Target, a peptidylprolyl isomerase from Agaricomycetes incertae sedis: MCFIGPTLTSSAFQGVTIEMITPGDGKNFPKKGDTVTIHYTGTLEDGTKFDSSVDRQKPFQTEIGVGKVIRGWDEGVPQLSLQQKAILTCTPDYAYGARGFPPIIPPNATLKFEVQLLSIN

Starting nanobody (VHH), with both chains numbered sequentially: QVQLVESGGGSAQPGGSLRLSCAVSGSLSSILTLGWFRQAPGKQRELVARIASLGPLTNYADSVKGRFTISRDNGWNTVYLQSNSLKPEDSAVYYCNVDTEDEETGDFYDYWGQGTQVTVSS

A model of the two together, with the target as the first chain:
Amino acid sequence: MCFIGPTLTSSAFQGVTIEMITPGDGKNFPKKGDTVTIHYTGTLEDGTKFDSSVDRQKPFQTEIGVGKVIRGWDEGVPQLSLQQKAILTCTPDYAYGARGFPPIIPPNATLKFEVQLLSIN
Amino acid sequence: QVQLVESGGGSAQPGGSLRLSCAVSGSLSSILTLGWFRQAPGKQRELVARIASLGPLTNYADSVKGRFTISRDNGWNTVYLQSNSLKPEDSAVYYCNVDTEDEETGDFYDYWGQGTQVTVSS
Repeated sequence: MCFIGPTLTSSAFQGVTIEMITPGDGKNFPKKGDTVTIHYTGTLEDGTKFDSSVDRQKPFQTEIGVGKVIRGWDEGVPQLSLQQKAILTCTPDYAYGARGFPPIIPPNATLKFEVQLLSIN
Repeated sequence: QVQLVESGGGSAQPGGSLRLSCAVSGSLSSILTLGWFRQAPGKQRELVARIASLGPLTNYADSVKGRFTISRDNGWNTVYLQSNSLKPEDSAVYYCNVDTEDEETGDFYDYWGQGTQVTVSS
């Protein structure tokens, strides 16, 4: 008798994955409600750049973990240590979903963000 | 229901600045985007700037890039348009806009303010 049970635990993957580019300090991580300062460059899956704080020469600042940014950032950025540079890959549910953000983000788009955590508080 | 109250319009000289504000109240959890549109006499209404309710994204019309900045004070649920380096062609009625999604039906709705006049003299 074939039993299809939880012999292989399904991933706890919540729609964001993190690929390290440059290590951070490995010690200082954002907590829920911290104000973080971030440089980012966003691209679609095909590599099309849709936005960049680096191009504007102005870092983005936000409270993290409290629903002020897309879920992929709220869950992904706290996993970065100070000064870490990483790529966050966010599924549509963890980004702008079925609505997208026309004309920049189409419906149901997976987004990649190269982010660097510049400061915490 | 979402309510919009605009302020900050007025007159400016070329090269001047104005800061428009739109206070947004009501069912704020349903808001997807906030933005500013404008309409000059005899012209169609056009997008000026939009900001996603969930950051980081913004979107600007080409005609205002580098001169206008949309921002949001999440603590007060206010959206701002900082309008710098104003030109006579920026003269228009500026409208605040909010796009929402009904949590039960998934339907989208737009809400509009009454408009605020911006006049840039020559």

The target's site combined aromatic and aliphatic residues (Tyr40, Phe50, Phe60, Val69, Ile70, Trp73, Phe113) with the charged Asp51 and Arg56 and a loop carrying Tyr96, Arg99 and Phe101. The nanobody's CDR2 lay across this surface, while CDR1 and CDR3 met target Arg99.

All structures and binding effects were computed, not measured. Each candidate was compared with the parent sequence, the best design up to that point.

## Candidate 1

In CDR3, p.Asp99Leu was computed to be unfavorable. Aspartate had formed a salt bridge with target Arg99, whereas leucine only grazed it, apparently offering nothing in exchange for the charge pair.

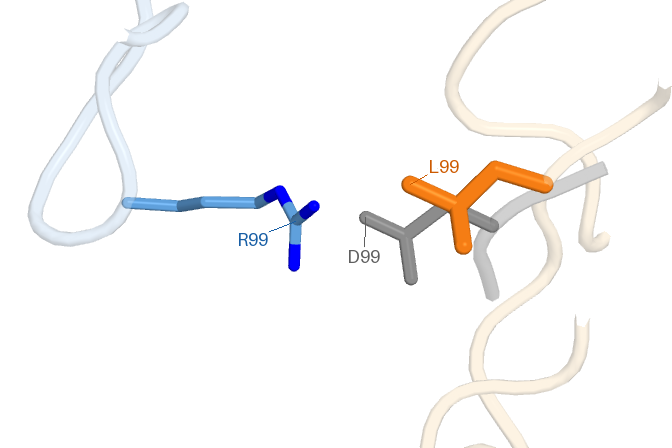
The change p.Asp99Leu beside target Arg99, with the old side chain gray, the new one orange and the target blue. In every panel, a dashed line is a polar contact in that particular model; some don't hold up in repeat predictions, and the text doesn't count them.

## Candidate 2

The CDR1 change p.Leu32Glu was expected to reduce affinity. Leucine had rested against target Arg99. Despite its complementary charge, glutamate found no stable partner, suggesting that nonpolar packing mattered more here.

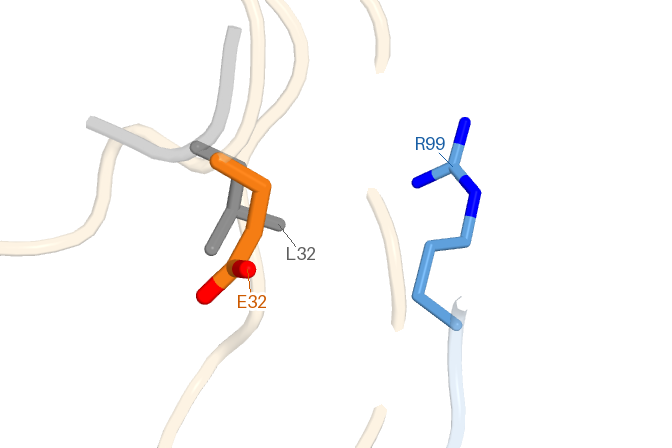
The change p.Leu32Glu near target Arg99.

## Candidate 3

A large reduction in affinity was expected for p.Leu57Glu in CDR2. Glutamate retained leucine's packing against target Phe50, Asp51, Tyr96 and Phe101, but lost Ile105 and the backbone hydrogen bond to Tyr96. Binder Gly55 also lost its bonds to target Ile70 and Tyr96. A carboxylate among aromatic rings and close to Asp51 probably incurred both desolvation and repulsion.

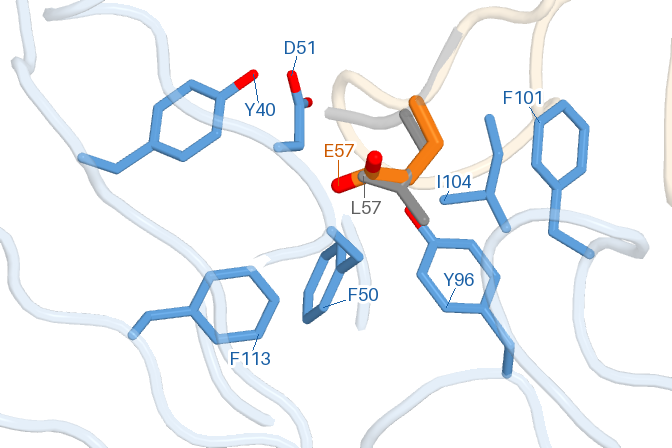
The change p.Leu57Glu among target Phe50, Asp51, Tyr96 and Phe101.

## Candidate 4

The CDR2 change p.Ala52Thr was computed to be neutral. Threonine met target Tyr96 and Phe101 as alanine had. Binder Gly55 lost hydrogen bonds to target Ile70 and Tyr96, and binder Pro56 left target Tyr40, at no evident net cost.

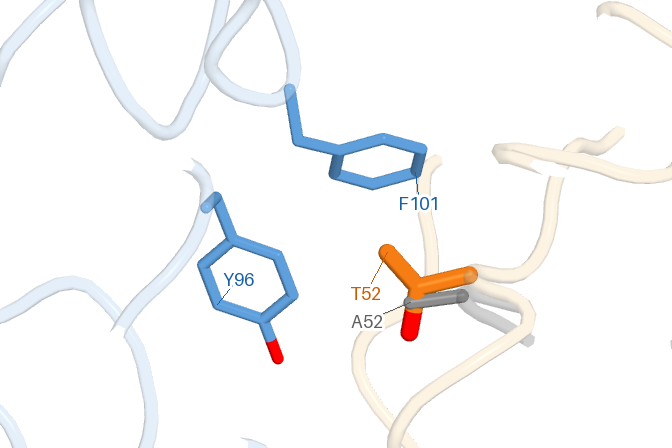
The change p.Ala52Thr against target Tyr96 and Phe101.

## Candidate 5

With p.Pro56Trp in CDR2, affinity was expected to be enhanced, and this became the parent sequence. Proline had touched target Tyr40, Phe60 and Trp73. Tryptophan packed against target Arg56 and Phe60, and its backbone hydrogen-bonded to Asp51, plausibly helped by the amide hydrogen that proline lacks.

The pose also shifted, so the gain may not have been purely local. Binder Ile31 gained a backbone bond to target Gly67, Leu32 moved from target Arg99 to Tyr96, and Leu54 reached target Tyr40. Hydrogen bonds from binder Arg50 to target Pro102 and binder Leu54 to target Tyr96 were lost.

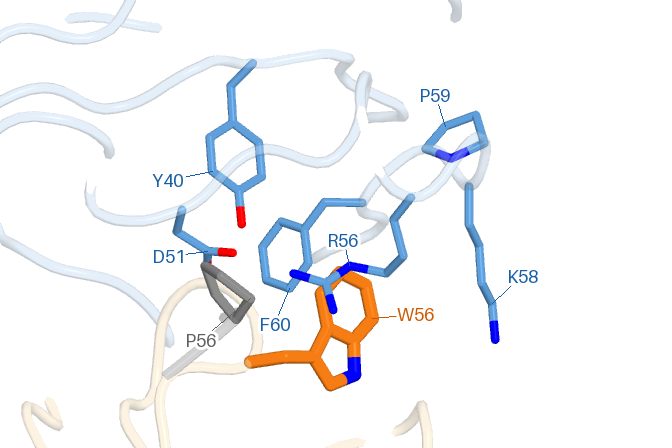
The change p.Pro56Trp near target Asp51, Arg56 and Phe60, with the old binder laid onto the new pose.

## Candidate 6

For p.Asp110Gly in CDR3, affinity was expected to stay about the same. In the new pose, aspartate had formed a salt bridge with target Arg99, which glycine hardly reached. Binder Asp99 paired with the same arginine in the parent sequence and may have made this bridge dispensable.

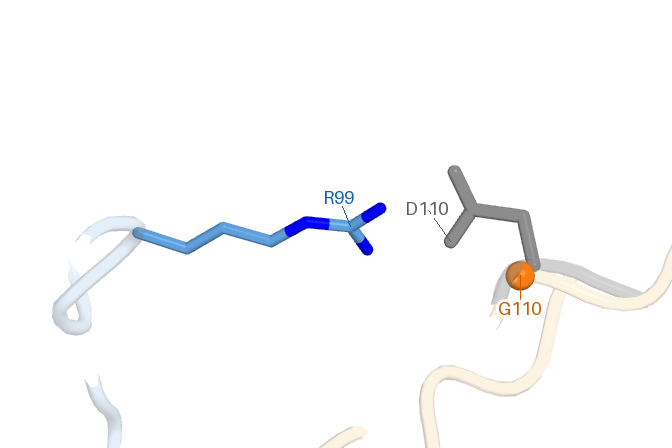
The change p.Asp110Gly beside target Arg99.

## Candidate 7

The change p.Asp99Pro was computed to be favorable and was carried forward. Proline gave up the salt bridge but stayed against target Arg99, to which binder Thr100 gained a backbone hydrogen bond. Binder Ser53 bonded to the target Lys68 backbone and Leu32 traded target Tyr96 for Val69, while binder Asn59 and Glu103 lost contacts.

Unlike leucine earlier, proline may have fixed CDR3 in a useful shape, although the pose also differed, with binder Asp110 now supplying a charge pair.

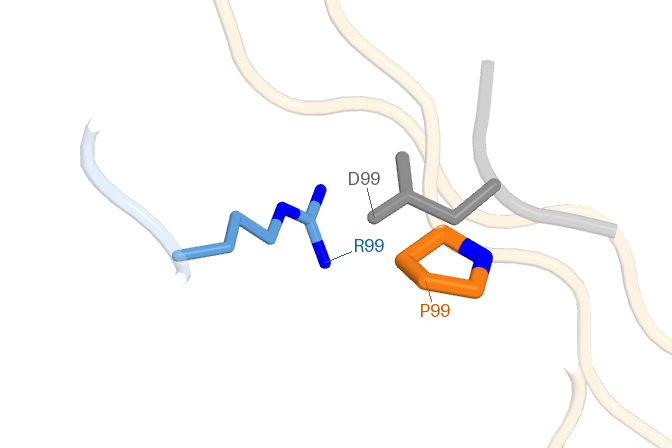
The change p.Asp99Pro against target Arg99.

## Candidate 8

Together, p.Arg50Lys+p.Trp56His+p.Thr58Ser in CDR2 were expected to enhance affinity, giving the next parent sequence. Lysine kept arginine's contact with target Phe101 and its hydrogen bond to the Pro102 backbone, which had returned in the parent sequence. Histidine shed tryptophan's packing against target Tyr40, Ser53, Lys58 and Phe60, but kept Arg56 and formed backbone bonds to Tyr40 as well as Asp51. Serine, like threonine, stayed peripheral, and binder Leu54 left target Tyr40. No single change could be credited.

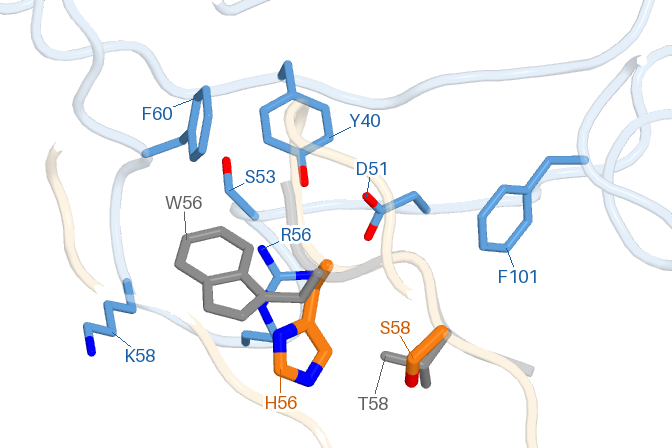
The changes p.Trp56His+p.Thr58Ser with target Tyr40, Asp51, Arg56 and Phe101.

## Candidate 9

The CDR2 change p.Leu54Arg was computed to be strongly unfavorable. Leucine had nestled among target Val69, Ile70, Trp73 and Phe113. Arginine lost the aromatic partners, though it reached Gly67 and made a backbone bond to Tyr96. The pose shifted, taking binder Leu32 off target Val69 and Ile70. This hydrophobic pocket probably could not accommodate a long, charged side chain.

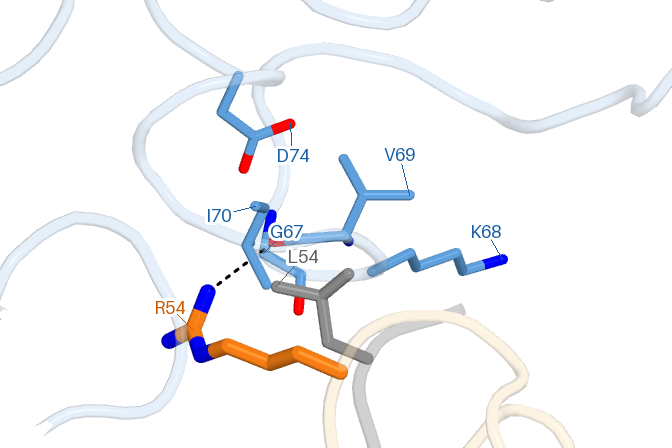
The change p.Leu54Arg near target Gly67, Val69 and Ile70, with the old binder laid onto the new pose.

## Candidate 10

Spanning CDR1 and CDR2, p.Ser30Tyr+p.Ile51Met+p.Gly55Ile was expected to reduce affinity sharply. Where serine had brushed target Gly67, tyrosine packed against Gly67, Ile70, Arg71 and Asp74, hydrogen-bonding to the last. Position 51 stayed marginal, and isoleucine at 55 pressed against target Phe50 and Asp51. However, binder Ser53 and framework Gly75 lost their bonds to target Lys68, so the added bulk may have unseated the loops.

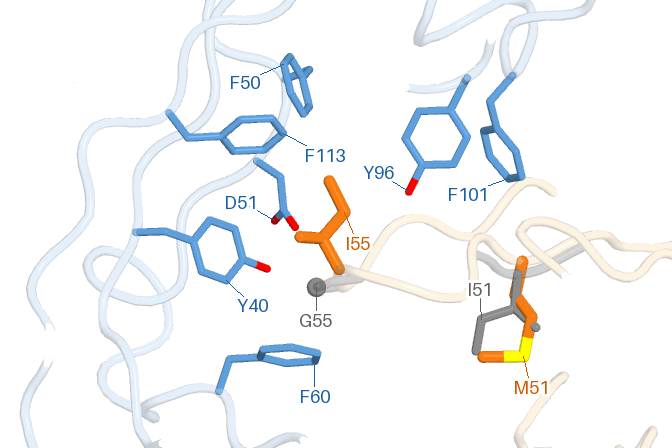
The changes p.Ile51Met+p.Gly55Ile near target Phe50, Asp51 and Phe101.

## Candidate 11

On its own, p.Gly55Leu was computed to be highly unfavorable. Glycine had lain just within reach of target Tyr40, Asp51, Arg56 and Phe60. Leucine engaged Phe50, and binder Leu54 gained target Phe60, but the framework bond to target Lys68 disappeared. The loop probably needed glycine's small size or backbone freedom.

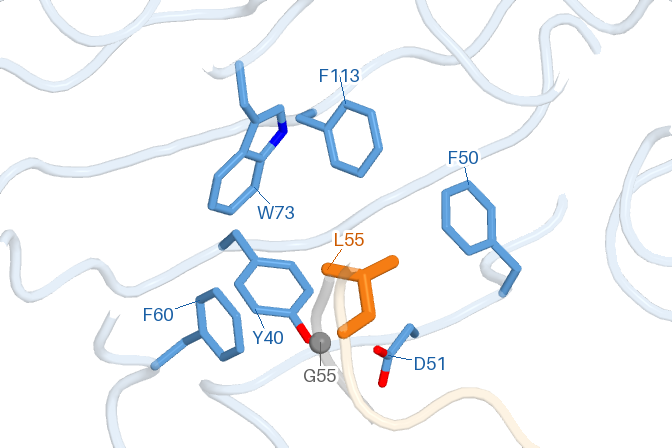
The change p.Gly55Leu among target Tyr40, Phe50, Asp51 and Phe60.

## Candidate 12

Reduced affinity was expected from p.Leu32Met. Methionine preserved leucine's packing against target Val69 and Ile70 and added Tyr96, so the contacts did not explain the loss.

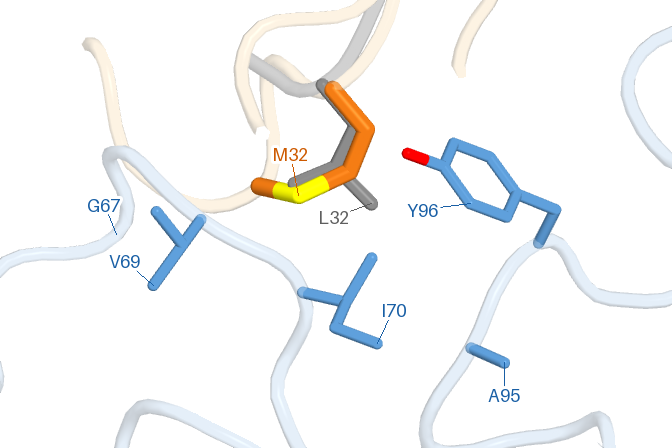
The change p.Leu32Met beside target Val69, Ile70 and Tyr96.

## Candidate 13

In CDR2, p.Ser53Asp+p.Leu54Gly+p.Leu57Phe was computed to be very unfavorable. Aspartate exchanged serine's bond to target Lys68 for a backbone bond to Tyr96, glycine largely vacated the Trp73 pocket, and phenylalanine added target Ile105 to leucine's partners. Binder His56 lost target Asp51 and Arg56. The empty pocket was a plausible cause, though not an isolated one.

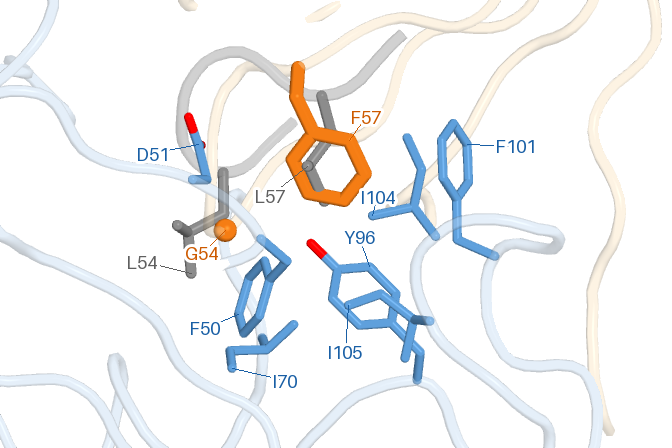
The changes p.Leu54Gly+p.Leu57Phe near target Phe50, Ile70, Phe101 and Ile105.

## Candidate 14

The CDR3 change p.Phe108Glu was expected to leave affinity essentially unchanged. Phenylalanine had covered target Ala98 and Arg99, while glutamate touched only Arg99 and formed no salt bridge. The ring seemed dispensable.

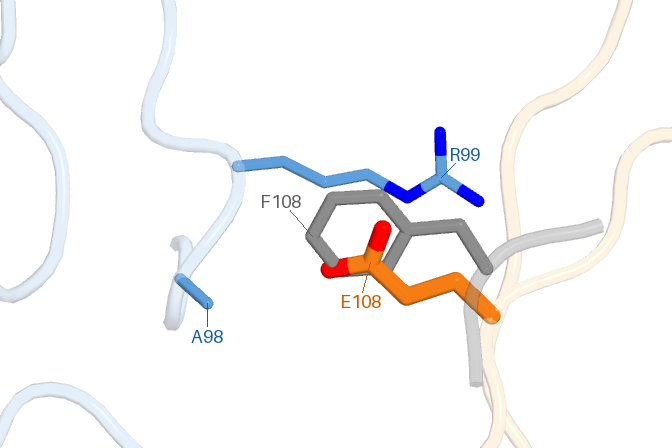
The change p.Phe108Glu beside target Ala98 and Arg99.

## Candidate 15

The combination p.Lys50Asn+p.Leu57Ile+p.Ser58Arg was computed to be unfavorable. Asparagine still touched target Phe101 but, being shorter than lysine, lost the Pro102 hydrogen bond. Isoleucine kept leucine's partners, and arginine only skimmed target Ile104. The framework bond to target Lys68 also vanished, and either lost bond could have contributed.

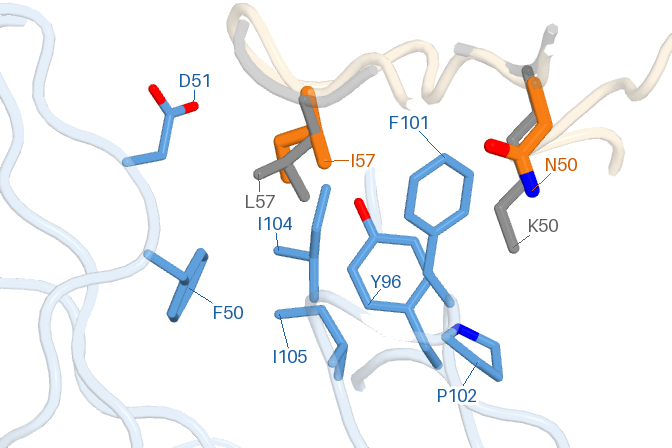
The changes p.Lys50Asn+p.Leu57Ile near target Phe50, Phe101, Pro102 and Ile104.

## Candidate 16

For p.Gly55Met, a steep reduction in affinity was expected. Methionine packed against target Tyr40, Phe50, Asp51 and Tyr96, far beyond glycine's light contact, yet binder Ser53 and Gly75 let go of target Lys68. Even a flexible side chain appeared to disturb the loop's fit.

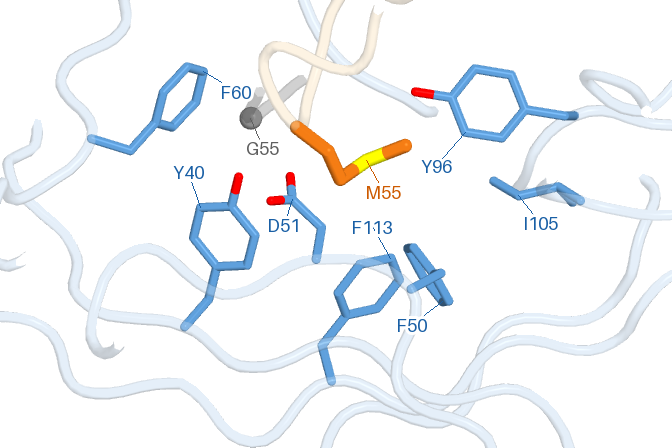
The change p.Gly55Met among target Tyr40, Phe50, Asp51 and Tyr96.

## Candidate 17

The change p.Leu32Ser was computed to be unfavorable. Serine touched target Tyr96 instead of Val69 and Ile70, and binder Ser53 lost its Lys68 bond. New target contacts from binder Leu28 and Ser30 did not compensate. Alongside glutamate and methionine, this suggested a preference for leucine's shape as well as its hydrophobicity.

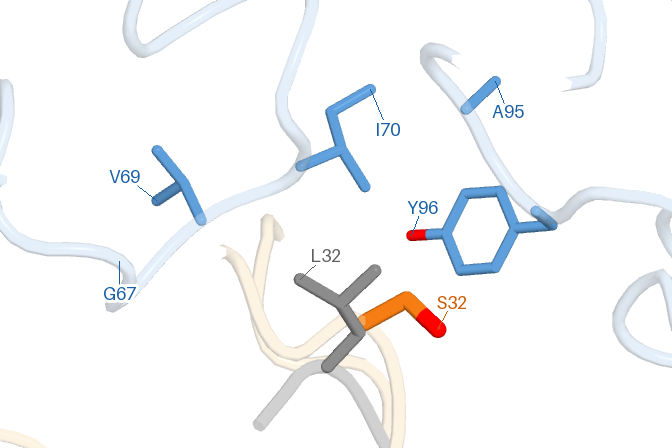
The change p.Leu32Ser near target Val69, Ile70 and Tyr96.

## Candidate 18

Across CDR2 and CDR3, p.Ser58Val+p.Thr100Ala+p.Asp110Ile was expected to reduce affinity greatly. Valine remained peripheral, but positions 100 and 110 lost their backbone bond and salt bridge to target Arg99. Binder Lys50 and Gly75 also lost hydrogen bonds to the target. With Asp99 already replaced, Asp110 may have mattered more than before, though it was not changed alone here.

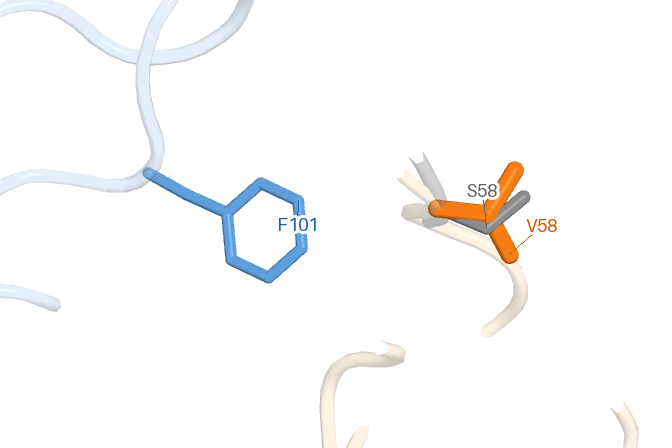
The change p.Ser58Val near target Phe101.

## The resulting design

Candidate 8 was the best overall, with a confidently predicted interface and much higher expected affinity than the start. Relative to that start, it carried p.Arg50Lys+p.Pro56His+p.Thr58Ser+p.Asp99Pro.

Final sequence: QVQLVESGGGSAQPGGSLRLSCAVSGSLSSILTLGWFRQAPGKQRELVAKIASLGHLSNYADSVKGRFTISRDNGWNTVYLQSNSLKPEDSAVYYCNVPTEDEETGDFYDYWGQGTQVTVSS

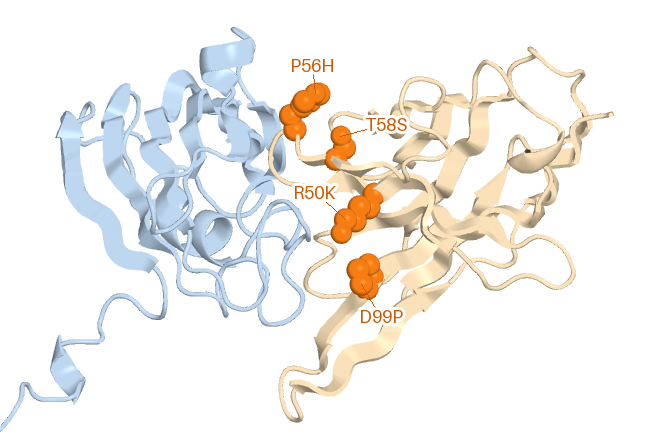
The final complex, with the target pale blue, the binder pale orange and side chains that differ from the start as orange spheres.

The predictions favored a binder anchored by CDR2, with Leu54 in the pocket of target Val69, Ile70, Trp73 and Phe113, and a hydrophobic residue at 57 against target Phe50, Phe101 and Ile104. Between these sat Gly55 and a residue at 56 able to hydrogen-bond through its backbone to target Asp51, as histidine and tryptophan did. Around this core, they favored Leu32 against target Val69 and Ile70, a long basic side chain at 50 reaching target Pro102, and Pro99 with Asp110 beside target Arg99. Positions 52 and 108 each tolerated the one alternative tried.

The predictions argued against arginine at 54, an acid at 57, bulky side chains at 55 and the tested replacements of Leu32. Extra packing was no guarantee of improvement, particularly when it came with the loss of hydrogen bonds to target Lys68.